# Fitting an antibody to the helical face of NrdR

A protein surface that mixes oily side chains with charged ones poses a chemical problem. A binder gains by shielding nonpolar groups from water, but pays for any polar group it buries without a partner. The target here is such a surface, on the transcriptional repressor NrdR from Heyndrickxia coagulans, and the binder is an antibody Fv.

Target sequence: MEETPLIVVKKDGNREEFNREKILRGLIKACEKRPVSLDQLEKISMEIEKEIRRQGYTEVSSTLIGEMVMDRLSKVDEVAYVRFASVYRQFKDLNVFLDELKELLNKNA

Starting heavy and light chains: VH: EVKLEESGGGLVQPGGSMKLSCVASGILQLLKVYSWVRQSPEKGLEWVAEIGPKLLNYATHYAASVKGRFTISRDDSKSSVYLQMNNLRPEDTGIYYCTTHLWIIKIRNYWGQGTSLTVSS VL: DIVLTQSPASLAVSLGQRATISCRASESIDTDEEIGFNWFQQRPGQPPKLLIYAASWRSSGVPARFSGSGSGTDFSLNIHPMEEDDTAMYFCQQQRENSITFGGGTKLEIK

Folding the sequences together gives this model.
């Protein structure tokens, strides 16, 4: 069964296809060195996609996805939440935030 | 699971004082913003005050109608939030709800059951 | 502060029919601010319960017969089909940094 395309609308109005793997990569970076399993993060990414698709809409704002991520992280690891939220607040565009988070965490690898 | 339980309401005469309490459970205190919202038949739902988490130095904000008379505070060690209400007026009558949301995000709020305040002579 | 004007104040709808509740904002709510636009349901004797968040997204456990729509200054809540359990007060809300405002409420009941 093929999934219906889901479009992410960014703050600048640009559009891209929803990519759950991009969310998962951001979660992995936010939880680096935290006692959070990969299985938990995969579950979060799948739950977010499922919730969005349950609504029946074909579009979702990147800002809303970011808030869904933070809501889920708050139940799993407080430090990961603060990491995600602090960078997210400055940008309010999920794609920009994930790229910045990735660069910050790789800086001292 | 987040649970909020208010207490301390009752009957008070105009000009009097009352302190409301809210006990939170299932909540990580470091991330939470707490608010008081009141409800009356005449005015409906009305936001009253909020207090931020420790990382924001417990910053407070008040509705113009209560500023200078009401003080919101919190004690994280007791998982509690308080509303001290002074110089009460009949228009302060209503049901007072304790609410909370995570710092930064707007999509998730939790509400208590409410405690009733009546200001009448 | 943004003012939310809700209409009608009272609405009676026959079982199985459509109920529509409107909420008008005093100034346009841009795309980022719509995330803080909510609808609440309040049954008699109970606190308000989140029904719709981010203008159109159903909260967990909310049946599909509830739908939110709108943008800018005009928002609506639709209930179709109307059921007995839907008798309640309904409120719109806008949450901004350091500012929370509510609509005046709509009493919805079975005709």
């Amino acid at each position: 069964m093929e999934e219906t395309p889901l479009i992410v609308v960014k703050k600048d109005g640009n559009r891209e296809e929803f990519n759950r793997e991009k969310i998962l990569r951001g979660l992995i970076k936010a939880c680096e060195k935290r006692p959070v399993s990969l299985d938990q993060l995969e579950k979060i990414s799948m739950e977010i996609e499922k919730e969005i698709r349950r609504q029946g809409y074909t579009e979702v704002s990147s800002t809303l996805i970011g808030e869904m991520v933070m809501d889920r992280l708050s139940k799993v690891d407080e430090v990961a939440y603060v990491r995600f939220a602090s960078v997210y607040r400055q940008f309010k565009d999920l794609n920009v935030f994930l790229d910045e988070l990735k660069e910050l965490l790789n800086k001292n690898a | 699971e987040v649970k909020l339980e208010e207490s301390g309401g009752g009957l008070v005469q105009p000009g009097g004082s009352m302190k409301l309490s809210c006990v939170a459970s299932g909540i990580l205190q470091l991330l939470k913003v707490y608010s008081w919202v009141r409800q009356s038949p005449e005015k409906g739902l009305e936001w009253v005050a909020e207090i931020g988490p420790k990382l924001l130095n417990y910053a407070t904000h008040y509705a113009a109608s209560v500023k200078g008379r009401f003080t919101i505070s919190r004690d994280d060690s007791k998982s509690s939030v308080y509303l001290q209400m002074n110089n009460l007026r009949p228009e302060d009558t209503g049901i007072y709800y304790c609410t909370t949301h995570l710092w930064i995000i707007k999509i998730r709020n939790y509400w208590g059951q409410g405690t009733s305040l009546t200001v009448s002579s | 502060d943004i003012v939310l004007t809700q209409s009608p104040a009272s609405l009676a709808v026959s079982l199985g029919q459509r109920a529509t509740i409107s909420c008008r904002a005093s100034e346009s709510i841009d795309t980022d601010e719509e995330i803080g636009f909510n609808w609440f349901q309040q049954r008699p004797g109970q606190p308000p319960k989140l029904l719709i968040y981010a203008a159109s997204w159903r909260s967990s456990g909310v049946p599909a017969r509830f739908s939110g729509s709108g943008s800018g200054t005009d928002f609506s809540l639709n209930i179709h089909p109307m059921e007995e359990d839907d008798t309640a007060m309904y409120f719109c809300q806008q949450q901004r940094e350091n500012s929370i405002t509510f609509g005046g409420g709509t009493k919805l009941e079975i005709k």

Numbering runs sequentially along each chain and follows no antibody scheme. All structures are predictions, and every verdict on binding is computed from their interfaces, not measured. Each variant is built on the incumbent, the best design so far, and compared with it.

## Heavy CDR3 and the light-chain loops

What does heavy L102H + I105K do to the starting design? The variant is expected to be a much weaker binder and is discarded. In the incumbent, heavy L102 rests against target S74, while heavy I105 lies across target E67, M70 and D71. The variant cannot be placed reliably, so its contacts are unknown. Lysine might seem to suit those acids, but isoleucine covers methionine and the carbon stems of the acidic side chains. Losing that cover may matter, although neither mutation can be blamed alone.

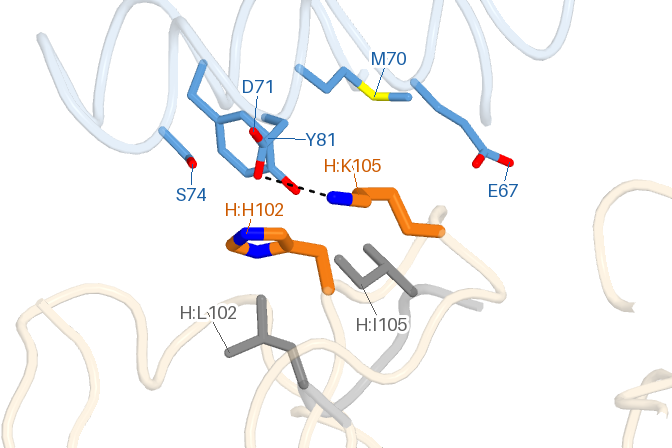
Heavy L102H and I105K near target E67, M70, D71, S74 and Y81, with old side chains gray, new ones orange and target residues blue. Only one of the repeated predictions is pictured each time, with dashes for its possible hydrogen bonds; the discussion ignores those that don't recur across predictions.

How does light W57V + S60K fare in CDR2? The pair is predicted to destabilize the complex greatly and is dropped. Light W57 spreads over target I52, Q55, Y57, V60, L64 and M68, whereas light S60 only grazes target R54. No dependable binding geometry emerges for the variant. Valine is probably too small to replace the indole, and lysine may be repelled by R54, but the two effects are not separated.

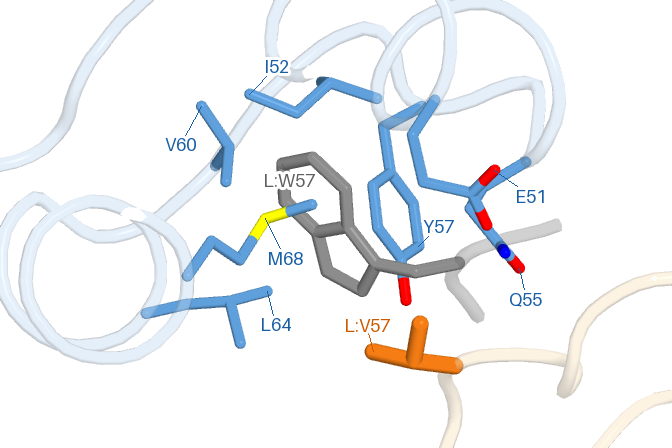
Light W57V beside target E51, I52, Q55, Y57, V60, L64 and M68.

What follows from light E34L in CDR1? It is favored by the calculation and becomes the incumbent. Neither glutamate nor leucine keeps a steady hold on the target, so direct contacts do not explain the gain. Removing a charge near an acid-bearing surface, or altering the loop's shape, could contribute.

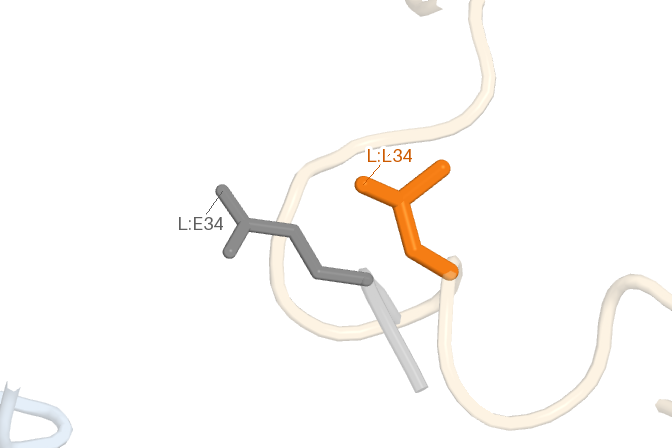
Light E34L, with no target residue near enough to be drawn.

What is the effect of light E97Q in CDR3? The calculation is essentially indifferent, and E97 stays. The glutamate forms a salt bridge with target R89, while glutamine finds no lasting partner. The bridge apparently contributes little, perhaps because water solvates the two charges about as well as they satisfy each other.

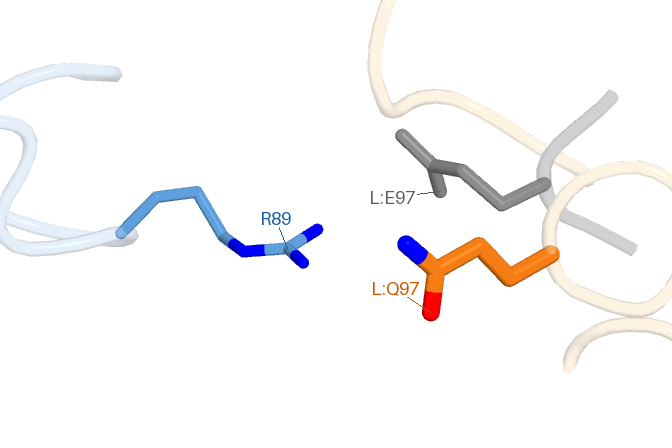
Light E97Q and target R89.

## Heavy CDR3 near target D71 and S74

What happens with heavy L102K? This variant is expected to be a much stronger binder and takes over as the incumbent. The leucine, which by now leans on target Y81, gives way to a lysine that packs against target S74 and hydrogen-bonds to both its side chain and its backbone. A long carbon stem with a donor at the tip seems well suited to this spot.

The neighbors shift too. Heavy W103 and I104 gain packing on target L94, giving up contacts with target F91 and R89 respectively, and heavy L31 trades target V82 for L101. Part of the benefit may come from this reseating.

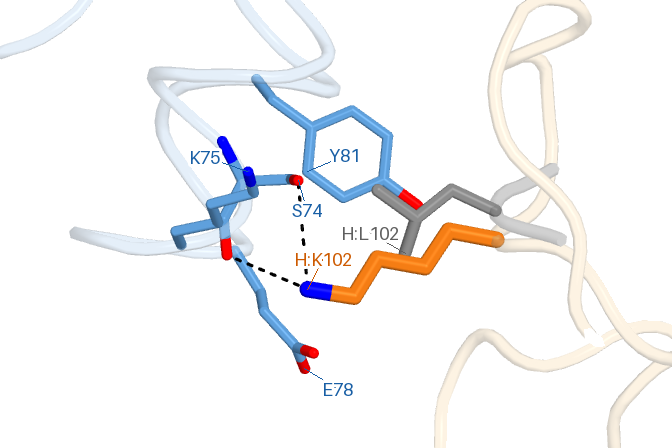
Heavy L102K among target S74, K75, E78 and Y81.

And heavy K102N, at the same position? It is strongly disfavored by the calculation, so lysine remains. Asparagine hydrogen-bonds to target Y81 but loses the hold on S74. Heavy L30 moves from target L105 to E78, and heavy L31 leaves target E78 and L101. Polarity alone is evidently insufficient, and lysine's reach or charge probably sets it apart from both asparagine and leucine.

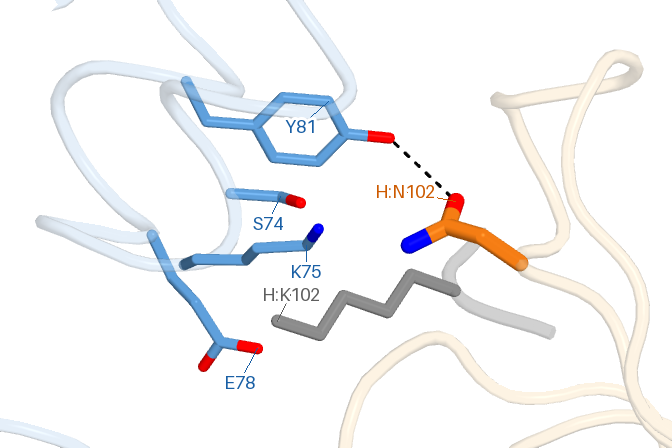
Heavy K102N with target S74, K75, E78 and Y81.

How does the complex respond to heavy R108D? The mutation is computed to be highly unfavorable and is not kept. Arginine packs against target D71 and forms a salt bridge with it, despite the nearby positive charge of target K75. Aspartate instead sets one acid beside another. Heavy K102 also loses its bond to the target S74 backbone, and heavy W103 and I104 leave target L94, suggesting that the repulsion disturbs the whole loop.

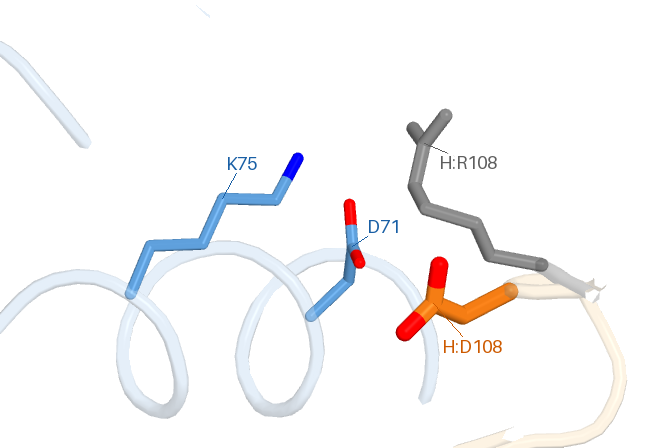
Heavy R108D next to target D71 and K75.

## The CDR1 loops and the surface around target L64

Where does light I35P leave the design? It is predicted to destabilize the complex severely, and the incumbent stands. Light I35 covers target T63, L64 and E67, whereas the proline variant has no trustworthy placement. Proline offers less reach, lacks a backbone NH and restricts the chain, so either lost packing or a distorted loop could be responsible.

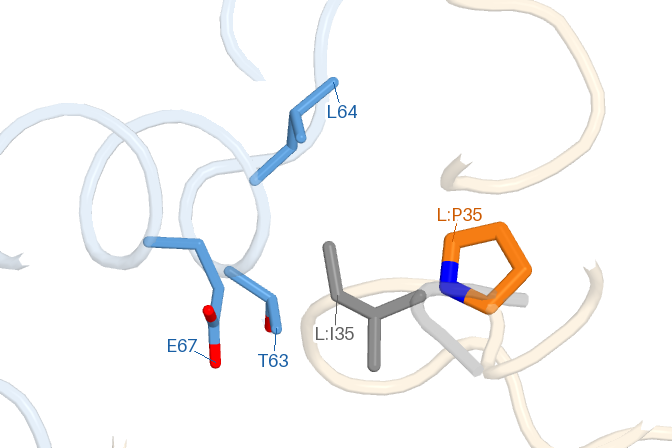
Light I35P laid onto the incumbent's pose, near target T63, L64 and E67.

What comes of heavy L30M + R108P? The combination is strongly disfavored by the calculation and set aside. In the incumbent, heavy L30 sits on target L104 and L105, and heavy R108 pairs with target D71. The variant's position on the target is uncertain. Proline cannot form that salt bridge and may bend CDR3, but the methionine could contribute as well.

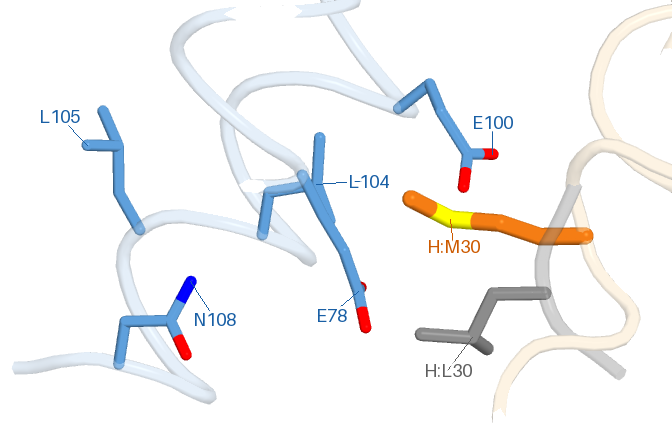
Heavy L30M near target E78, E100, L104, L105 and N108.

How does heavy I107K compare with the incumbent? It is expected to be a far weaker binder, so isoleucine stays. Heavy I107 packs against target E67, M68 and D71, and lysine exchanges that packing for a salt bridge with D71. Heavy W103 and I104 again leave target L94, and heavy K102 loses its bond to the target S74 backbone. The new ion pair seems a poor substitute for nonpolar cover, especially as heavy R108 already pairs with that acid in the incumbent.

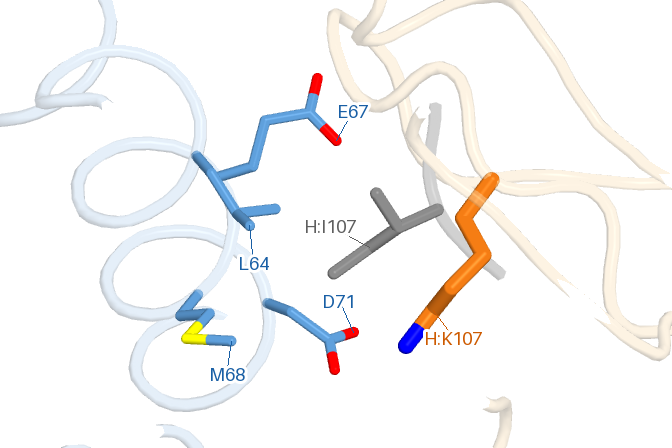
Heavy I107K against target L64, E67, M68 and D71.

What does the isomer swap heavy L31I produce? It is computed to be very unfavorable and is rejected. Leucine touches target E78, Y81 and L101, while isoleucine retains only Y81. Heavy L30 loses target L105 and heavy W103 loses target L94. Heavy K102 gains a salt bridge with target D71 but gives up the S74 backbone. Since both isomers are similarly oily, the likely cause is shape: isoleucine branches closer to the backbone.

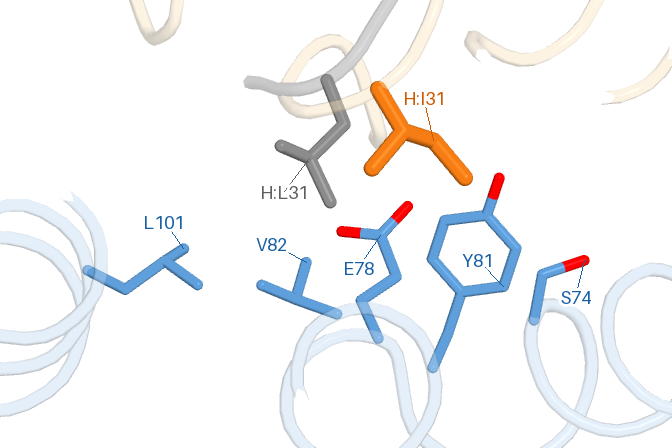
Heavy L31I among target S74, E78, Y81, V82 and L101.

What is the result of light W57H? It is predicted to destabilize the complex greatly, and tryptophan is retained. Histidine still touches target Q55, Y57 and L64, but no longer reaches I52, V60 or M68. Farther away, heavy W103 and I104 come off target L94. This single mutation suggests that the patch needs a broad nonpolar ring, consistent with the earlier valine variant.

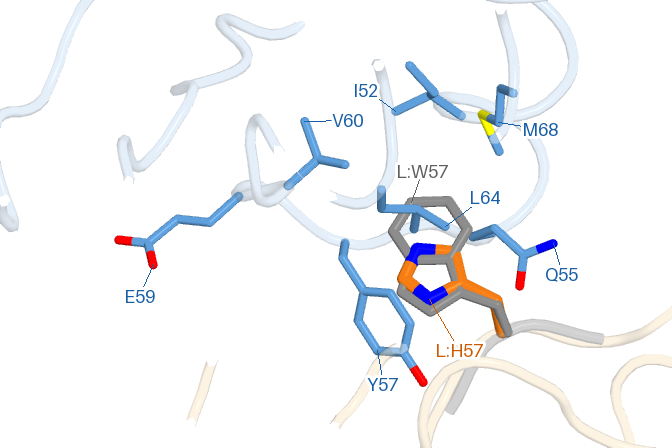
Light W57H beside target I52, Q55, Y57, E59, V60, L64 and M68.

## Target E67 and the C-terminal helix

How does heavy L30F + K106Q perform? The variant is expected to be a much weaker binder and is not carried forward. Phenylalanine loses leucine's packing on target L104 and L105 and settles nowhere else. Glutamine keeps lysine's backbone hydrogen bond to target E67 and adds a further hydrogen bond and packing there, but carries no charge. Heavy L55 also leaves target E100, and heavy W103 and I104 leave target L94. A poorly fitting ring is a plausible cause, though neither mutation is tested alone.

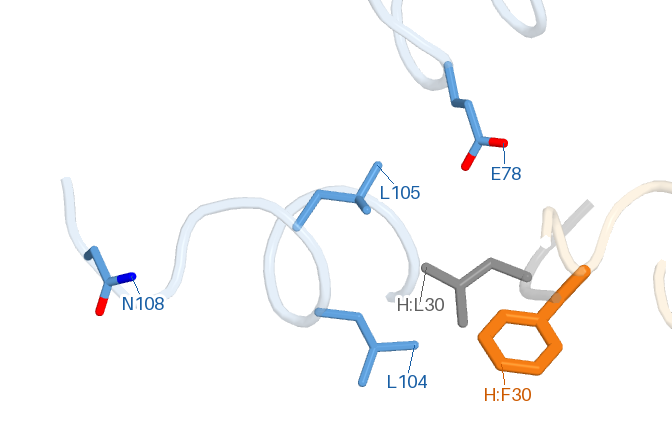
Heavy L30F near target E78, L104, L105 and N108.

What does heavy L55I + K106R bring? The pair is predicted to stabilize the complex and becomes the incumbent. In heavy CDR2, isoleucine packs on target F97, E100 and L101, just as leucine does. Arginine keeps the backbone hydrogen bond to target E67 and adds a salt bridge with it, although it also approaches the like charge of target R89. The bridge is a tempting explanation, but the gain belongs to the two mutations together.

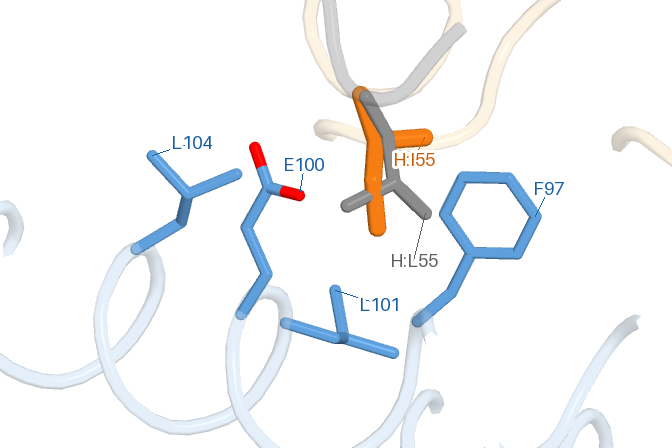
Heavy L55I against target F97, E100, L101 and L104.

## The whole interface

The best design carries light E34L and heavy L55I + L102K + K106R. It is expected to be a much stronger binder than the starting antibody, and its interface is predicted with confidence.

Final heavy and light chains: VH: EVKLEESGGGLVQPGGSMKLSCVASGILQLLKVYSWVRQSPEKGLEWVAEIGPKILNYATHYAASVKGRFTISRDDSKSSVYLQMNNLRPEDTGIYYCTTHKWIIRIRNYWGQGTSLTVSS VL: DIVLTQSPASLAVSLGQRATISCRASESIDTDELIGFNWFQQRPGQPPKLLIYAASWRSSGVPARFSGSGSGTDFSLNIHPMEEDDTAMYFCQQQRENSITFGGGTKLEIK

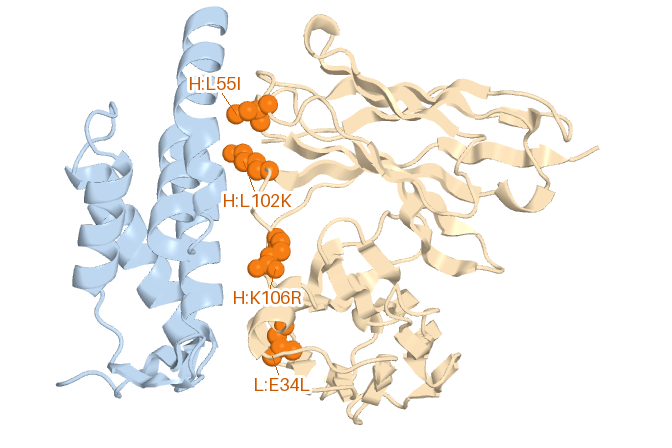
The final complex, with the target pale blue, the binder pale orange and the side chains that differ from the start shown as orange spheres.

The predictions favor well-fitted nonpolar side chains across much of this site. Light 57 needs a broad ring such as tryptophan over target I52, V60, L64 and M68, with isoleucine at light 35 on target L64 and E67. Heavy I105 and I107 cover target M70 and M68, while heavy L30, L31 and I55 line the C-terminal helix. Heavy W103 and I104 rest on target L94, a contact lost in several disfavored variants.

Positive charge is favored at particular places: lysine at heavy 102 for target S74, arginine at heavy 108 for target D71 and, less certainly, arginine at heavy 106 for target E67. Leucine is preferred to glutamate at light 34, while the salt bridge from light E97 appears dispensable.

The calculations argue against an acid facing target D71, a smaller ring at light 57, proline at light 35 and a shift of branching at heavy 31. They also warn against trading close packing for a salt bridge, as at heavy 107, merely because an opposite charge is within reach.